A tyrosine on a helix, next in sequence to a lysine, is the landmark of this site on DNA-directed RNA polymerase subunit Rpo5. The rest of the surface is made largely of strands and loops that mix aromatic, aliphatic and charged side chains. The binder is a minibinder of 94 residues.

Target sequence: MSKKKKIDVLLHKFVPQHNLLTREESIKLLKKYKIGVTDLPQMFENDPVAVAIGAKEGDIVKIIRDSNTTVKSIDYYRFVKKEKA

Starting binder: GKPTIRINDTDRAKDPEYSQIVSFAMLIDRATDVADREARKRPNSRVEVNGTLTAKSGREYRFRLFRDGDKYVMAAKGNETEELFERAMDLEAQ

The predicted pose of the binder on its target:
């Protein structure tokens, strides 16, 4: 019998929303804040979240933390890379 | 023109278990407070706060925090800094 209560908690409380940006959104983001992809943390294509949202090398993922889970809402971003060898 | 504000902190906690996470959380809170104060002075300006936490080892964790309308955007310098940020945000959510 699986641990459904643990899974529900993980789905609702500990995994922030991940939104895959379009190419246009990615270009606007980098331009608006005057940042490059080297200014962003990385995630790999084989990351389970990346697989779930269809993120591939070159994509940017927006991570949203709602005000309901923190005192202040702070968005941040990751750049998707292929895993090494 | 476009203000870029620098804030710095050094991890001073004597308890090593949570010292960097707590220090980073406090630095993020201070960065958002500074950004809010500057945004009130210039309502239509983009405000950028550059923060640095220096660990006891001498390692620096750098970030850029932007106030954009009613929310904040974070650009962490490297994966270690983003991990520290996520753990700091998890701590504040408890």
């Amino acid at each position: 019998m699986s641990k459904k209560k643990k899974i529900d908690v993980l789905l609702h409380k500990f995994v922030p929303q991940h939104n895959l940006l379009t190419r246009e959104e990615s270009i606007k983001l980098l331009k608006k804040y005057k940042i490059g992809v080297t200014d962003l943390p990385q995630m790999f294509e084989n990351d389970p979240v990346a697989v779930a949202i269809g993120a591939k090398e070159g994509d940017i993922v927006k991570i949203i933390r709602d005000s309901n889970t923190t005192v202040k809402s702070i968005d941040y971003y990751r750049f998707v890379k292929k895993e090494k060898a | 023109g476009k203000p870029t504000i620098r804030i710095n902190d050094t991890d001073r906690a004597k308890d090593p278990e949570y010292s960097q996470i707590v220090s980073f959380a406090m630095l993020i809170d201070r960065a958002t407070d500074v950004a809010d104060r500057e945004a009130r002075k210039r309502p239509n300006s983009r405000v950028e706060v550059n923060g640095t936490l220096t660990a006891k080892s001498g390692r620096e964790y750098r970030f850029r925090l932007f106030r954009d309308g009613d929310k904040y955007v974070m650009a962490a310098k490297g994966n270690e800094t983003e991990e520290l940020f996520e753990r700091a945000m998890d701590l504040e959510a408890q």

Every structure and effect described here comes from a computed model and its assessment of the interface, and none is measured. Each step mutates the working design, meaning the best binder so far.

What do K71H and A75H do in the binder's fourth strand? The starting design has no reliable placement on the target, so neither original residue has a known partner. The predicted effect is negative. With the two histidines the placement is still uncertain, and there are no contacts to explain the result.

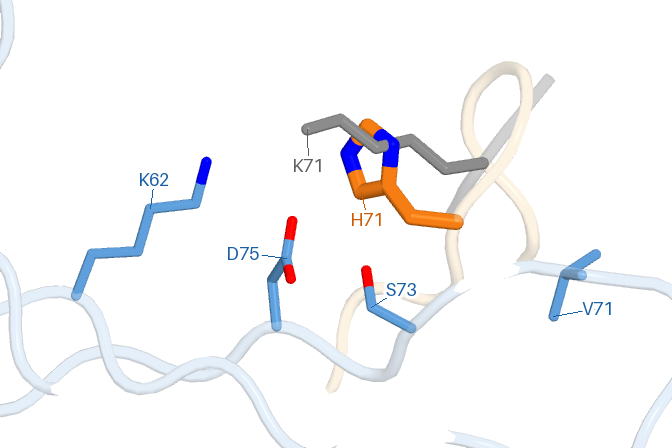
Binder K71H near target K62, V71, S73 and D75, with the old side chain gray, the new one orange and target residues blue. Each close-up shows one of several predicted models, with close polar atoms joined by dashes; the text counts only contacts that most of the models share.

How does D33P fare in the binder's first helix? No contact can be assigned to the aspartate. Predicted affinity decreases, and the binder remains unplaced. Proline lacks the backbone NH that a helix uses for hydrogen bonding, so a disturbed helix is one possible cause.

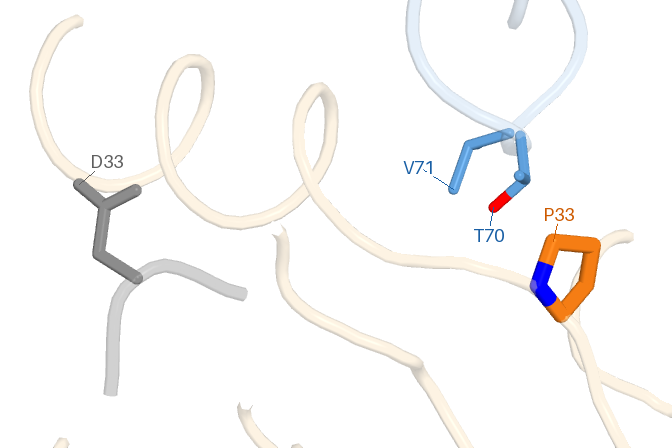
D33P near target T70 and V71, with the old binder laid onto the new pose.

What follows from R46E in a binder loop, F66K in the third strand and F85L in the second helix? None of the original residues has a dependable partner. The combination is predicted to be deleterious, and it yields no trustworthy pose. Losing two aromatic rings may cost packing, but the three effects cannot be separated.

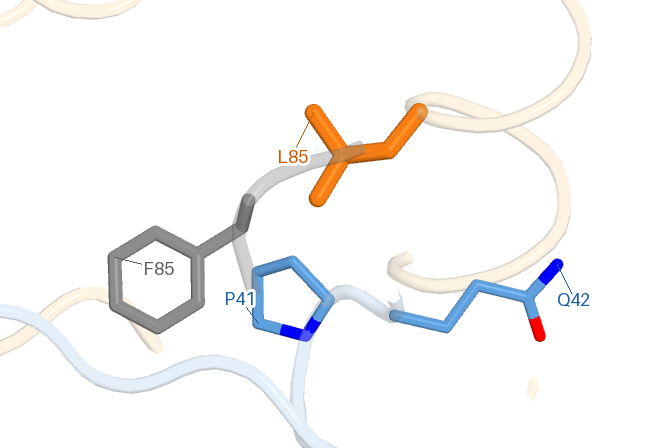
F85L near target P41 and Q42, with the old binder laid onto the new pose.

What about D36F in the first helix, Y72Q in the fourth strand and F85E in the second helix? The original contacts are again unknown. Predicted binding is reduced. This variant also lacks a credible position on the target, so the loss cannot be traced to any interaction.

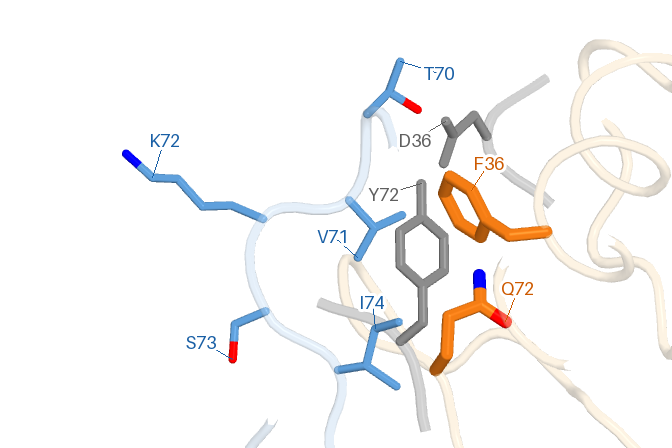
Y72Q and D36F beside the target stretch from T70 to I74.

Do N79L and F85S, both in the binder's second helix, make a difference? Neither the asparagine nor the phenylalanine has an established contact. The modelled interface deteriorates, and the pose stays unresolved. Serine offers much less nonpolar surface than phenylalanine, though either mutation could be responsible.

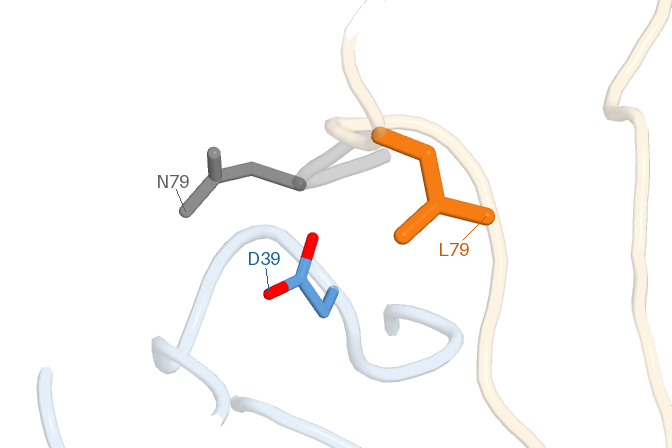
N79L near target D39, with the old binder laid onto the new pose.

What happens with R30L and T32I in the first helix and M89V in the second? The working design is still the starting sequence, with no defined contacts. The predicted effect is negative. The variant does not dock convincingly either, which leaves the reason open.

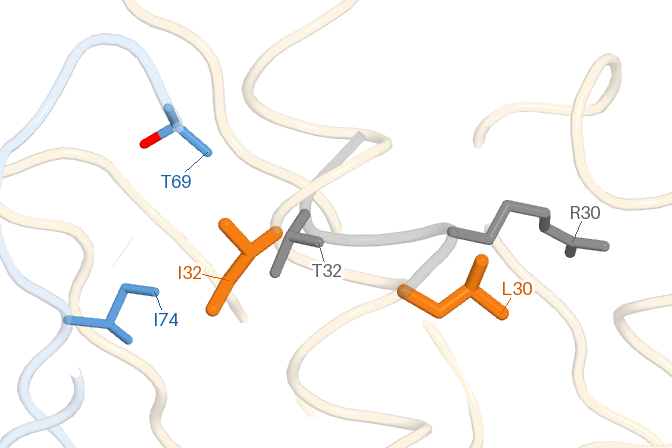
T32I and R30L near target T69 and I74, with the old binder laid onto the new pose.

How does the binder respond to D29L in its first helix and E92L in its second? Neither acidic residue has an identifiable partner. Predicted affinity increases greatly, and both mutations enter the working design. The binder now has a defined pose, in which L92 grazes target T69 and L29 makes no consistent contact. Such light contact does not explain so large a gain. Leucine suits helices and may steady the binder, but neither mutation can be credited alone.

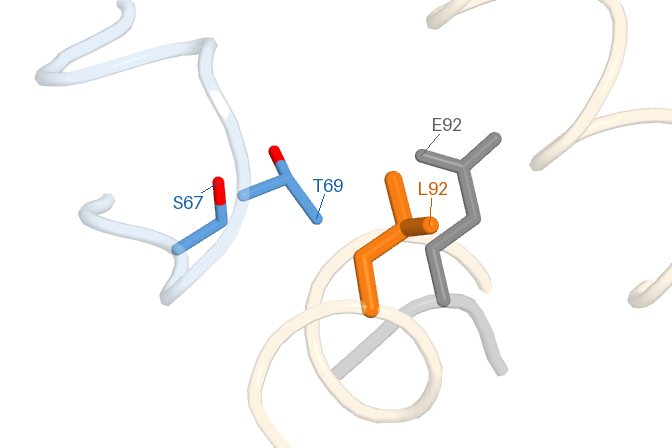
E92L beside target S67 and T69.

What does E86D do in the second helix? The binder's glutamate lies against target Y76, hydrogen bonds to it and forms a salt bridge with target R78. The modelled interface deteriorates sharply, so E86 stays. With aspartate the binder no longer has a reliable pose. The charge is the same, which suggests that the extra methylene of glutamate is needed to bring the carboxylate to its partners.

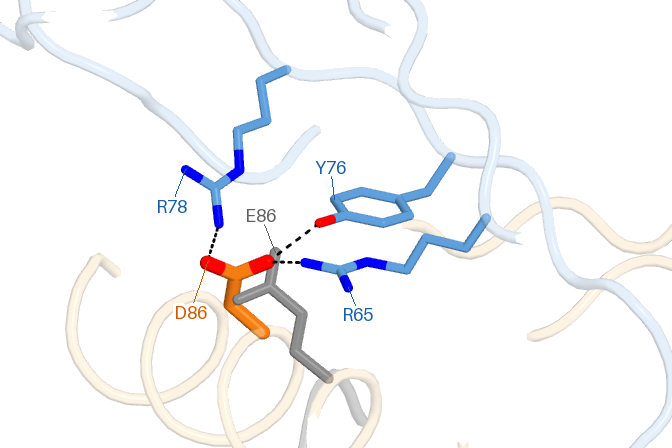
E86D with target R65, Y76 and R78.

How does M74F sit in the fourth strand? The methionine rests on target Y76, while its backbone hydrogen bonds to that of target D75. Predicted binding is reduced, and the mutation is dropped. Phenylalanine keeps both interactions, and binder K77 gains a contact with target D39, so the contacts do not account for the decline.

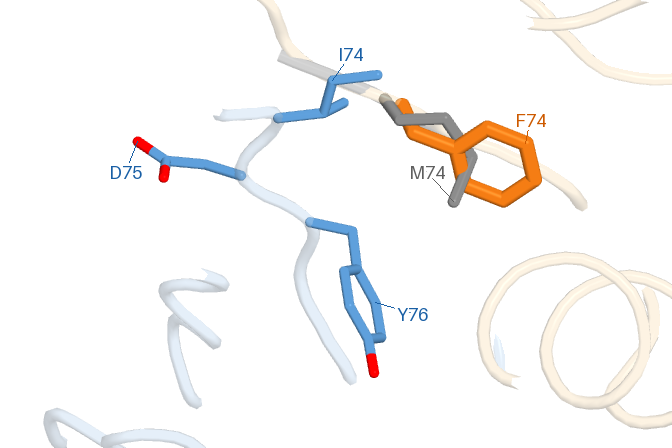
M74F beside target I74, D75 and Y76.

What comes of R64K in the third strand? The arginine donates a hydrogen bond to the backbone of target Y33. The swap is predicted to be deleterious and is not kept. Lysine finds no lasting partner, and binder R46 ends up near the similarly charged target K34. The longer reach of arginine and its guanidinium group probably matter more here than positive charge alone.

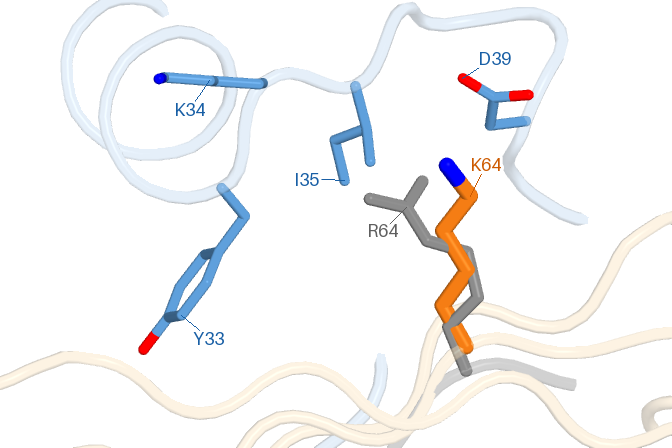
R64K with target Y33, K34, I35 and D39.

What is the effect of R46I? This loop arginine lies against target K32 and Y33 and hydrogen bonds to the backbone of K32. The modelled interface improves, and I46 is carried forward. Isoleucine gives up the hydrogen bond but still touches both residues. A neutral side chain plausibly suits this lysine-rich stretch of the target, since it can cover the tyrosine ring and the lysine's carbon chain without adding positive charge.

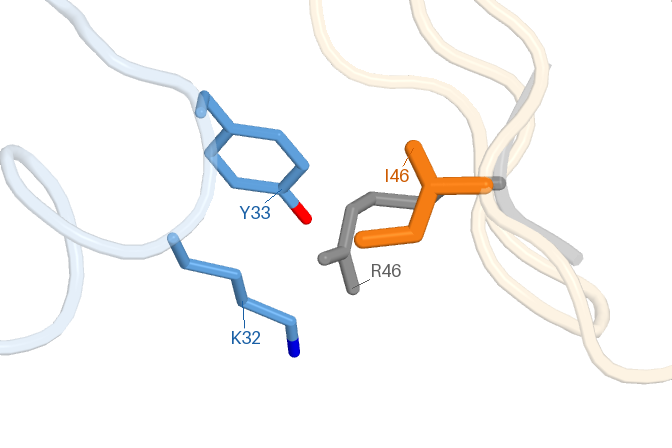
R46I against target K32 and Y33.

What if F66V and D68A in the third strand are combined with Y72F in the fourth? Binder F66 and D68 both touch target Y33, and D68 also hydrogen bonds to it and forms a salt bridge with target K32. Binder Y72 contacts target K72 and I74 and pairs with the backbone of target D75.

Predicted affinity decreases, and all three are set aside. In a shifted pose, V66 and A68 still touch target Y33, and A68 touches target K32, but the aspartate's polar bonds are gone, as are the hydrogen bonds from binder R64 to the target backbone. F72 lies on target S73 and I74 and adds a backbone bond to S73. The lost polar interactions may outweigh the new contacts.

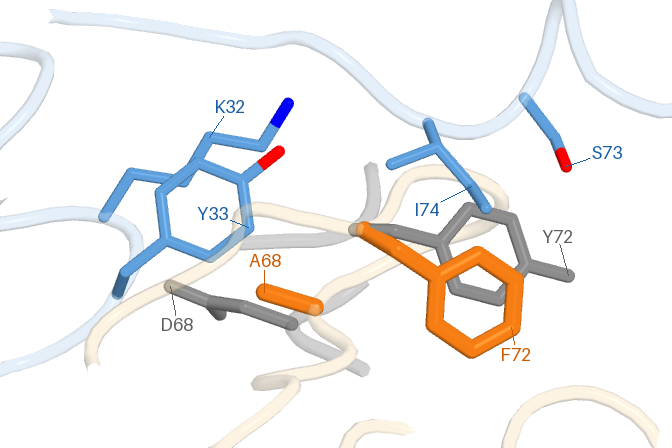
Y72F and D68A with target K32, Y33, S73 and I74, the old binder laid onto the new pose.

How do K2V, R64K and M89A act together? Binder K2, in a loop, has no regular contact with the target. R64 bonds to the backbone of target Y33 and K34 and pairs with the charge of target D39, while M89 lies across target R65 and I74.

The predicted effect is negative, and the working design stands. V2 likewise has no partner, K64 only brushes target I35, and A89 keeps target R65 but loses I74. R64K is already unfavorable alone, so the share due to the shorter side chain at 89 is uncertain.

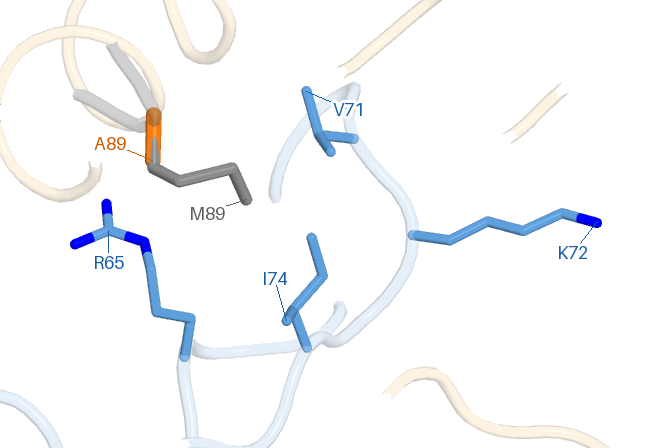
M89A with target R65, V71, K72 and I74.

What do two lysines, M74K and E82K, bring? Binder M74 pairs through its backbone with target D75. E82, in the second helix, touches target P41, Y76 and R78 and forms a salt bridge with that arginine. Predicted binding is severely reduced, and neither is retained. The variant has no dependable pose. Repulsion between binder K82 and target R78 is a reasonable suspect, although a charge at binder position 74 could also contribute.

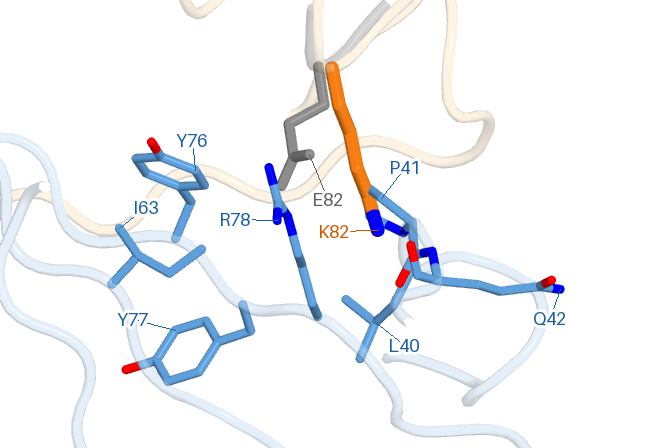
E82K near target P41, Y76 and R78, with the variant laid onto the earlier design's pose.

Where do V73I, A75I and E82V lead? In the binder's fourth strand, V73 touches target Y33 and Y77, and A75 touches target I35. E82 has its salt bridge with target R78 and its contacts with target P41 and Y76.

The set is predicted to be beneficial, and all three join the working design. The isoleucines keep the same partners, while V82 stays on target P41 and Y76 and lets go of R78. Binder L29 and T32 now reach target T69 and V71, respectively. Fuller nonpolar packing may be the reason. No single mutation is isolated, but the salt bridge from position 82 is evidently dispensable in this company.

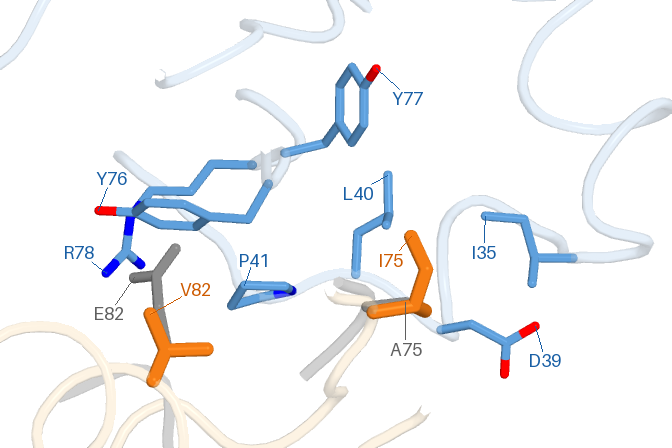
E82V and A75I with target I35, P41, Y76, Y77 and R78.

What results from I73R in the fourth strand with D90E in the second helix? Binder I73 sits against target Y33 and Y77, and D90 forms a salt bridge with target R65. Predicted affinity decreases steeply, so both are discarded. R73 touches and hydrogen bonds to both tyrosines but brings its charge close to target K62, while E90 loses the salt bridge and hardly reaches R65. Repulsion and the broken ion pair could each contribute.

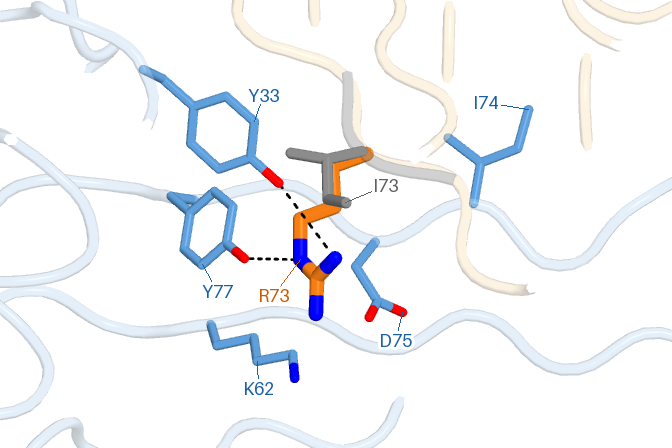
I73R among target Y33, K62 and Y77.

How do F66L in the third strand and M74Y in the fourth perform? Binder F66 leans on target Y33, and M74 touches target Y76 while bonding to the backbone of target D75. Predicted binding is improved, and both are adopted. The new residues preserve those contacts. In addition, binder D68 settles against target Y33, and E86 gains a salt bridge with target R65. Small adjustments in seating may explain the gain. Because phenylalanine at 74 is unfavorable in an earlier working design, an aromatic ring alone is an unlikely explanation.

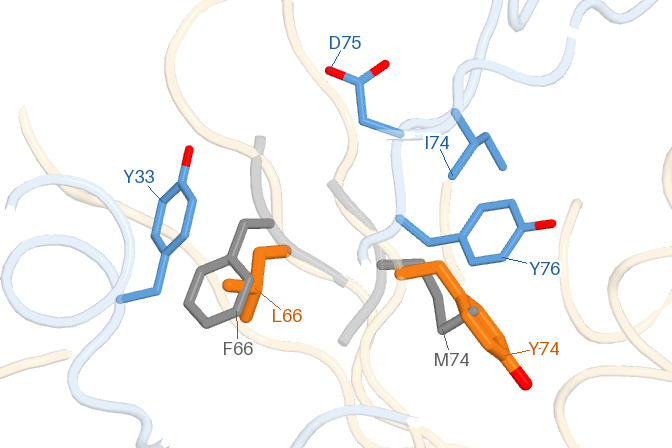
M74Y and F66L with target Y33, I74, D75 and Y76.

What changes with T32L in the first helix and R64I in the third strand? Binder T32 rests on target V71, and R64 at this stage only skims target Y33 and I35. The predicted effect is strongly negative, and the pair is rejected. L32 contacts target I74 instead, and I64 has no stable partner. Binder L65 loses target I74, and E86 loses its salt bridge with target R65. The leucine may crowd a neighbor out of place, but every replacement of R64 tried also accompanies a decline.

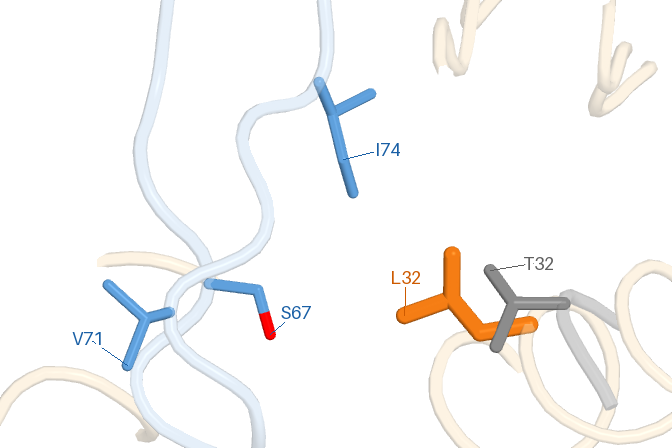
T32L near target S67, V71 and I74.

What does M89V do on its own? The methionine, in the binder's second helix, spans target R65 and I74. The modelled interface deteriorates markedly, and M89 is kept. Valine touches target R65 and S67 but misses I74. Binder L65 also leaves target I74, E86 loses its salt bridge with target R65, and L92 loses its backbone bond to target N68. A long, flexible side chain seems to seat this helix in a way that short, branched valine cannot.

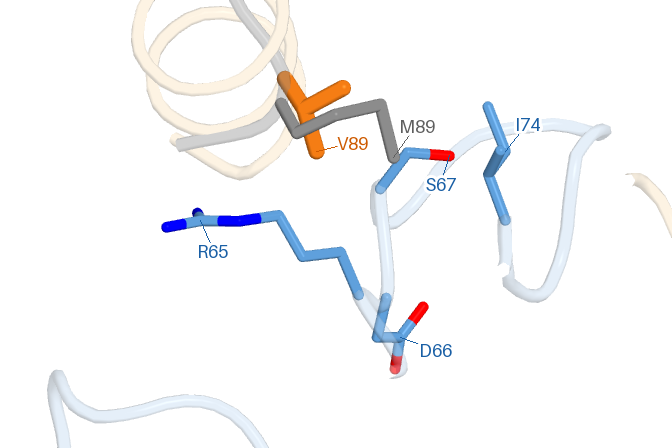
M89V with target R65, D66, S67 and I74.

The best design in the series carries D29L, R46I, F66L, V73I, M74Y, A75I, E82V and E92L. Its predicted binding is far better than that of the start, and its interface is modelled with confidence.

Final binder: GKPTIRINDTDRAKDPEYSQIVSFAMLILRATDVADREARKRPNSIVEVNGTLTAKSGREYRFRLLRDGDKYIYIAKGNETVELFERAMDLLAQ

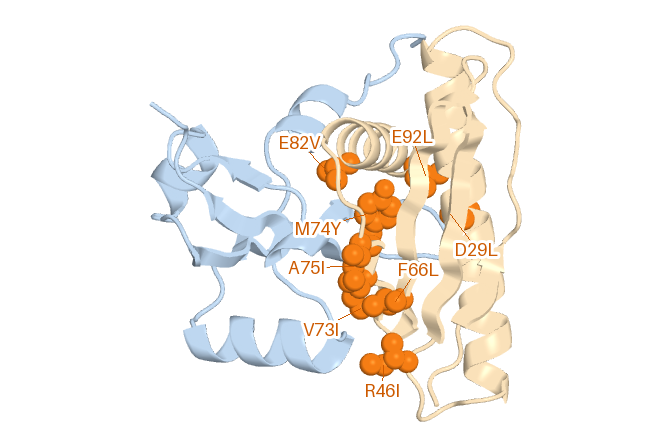
The whole final complex, with the target pale blue, the binder pale orange and the side chains that differ from the start as orange spheres.

What, then, does this target want from a binder? The predictions favor a strand that pairs with the backbone of target D75, here through binder Y72 and Y74, with nonpolar packing around it. Binder I46, L66 and I73 gather on target Y33, and I75 covers target I35. Binder Y74, V82 and F85 meet target Y76, while L65, Y72, F85 and the long M89 meet target I74.

They also favor acidic side chains of suitable length opposite the target's basic ones: glutamate at binder 86 for target R65, R78 and the hydroxyl of Y76, and aspartates at binder 68 and 90 for target K32 and R65, respectively. Arginine is preferred at binder 64. Single mutations support the choices at 46, 64, 86 and 89, whereas the others rest on combined mutations or modelled contacts. The predictions argue against shortening binder E86 or M89, and against positive charge at binder 46 and probably at 73 and 82, where it faces the target's own lysines and arginine.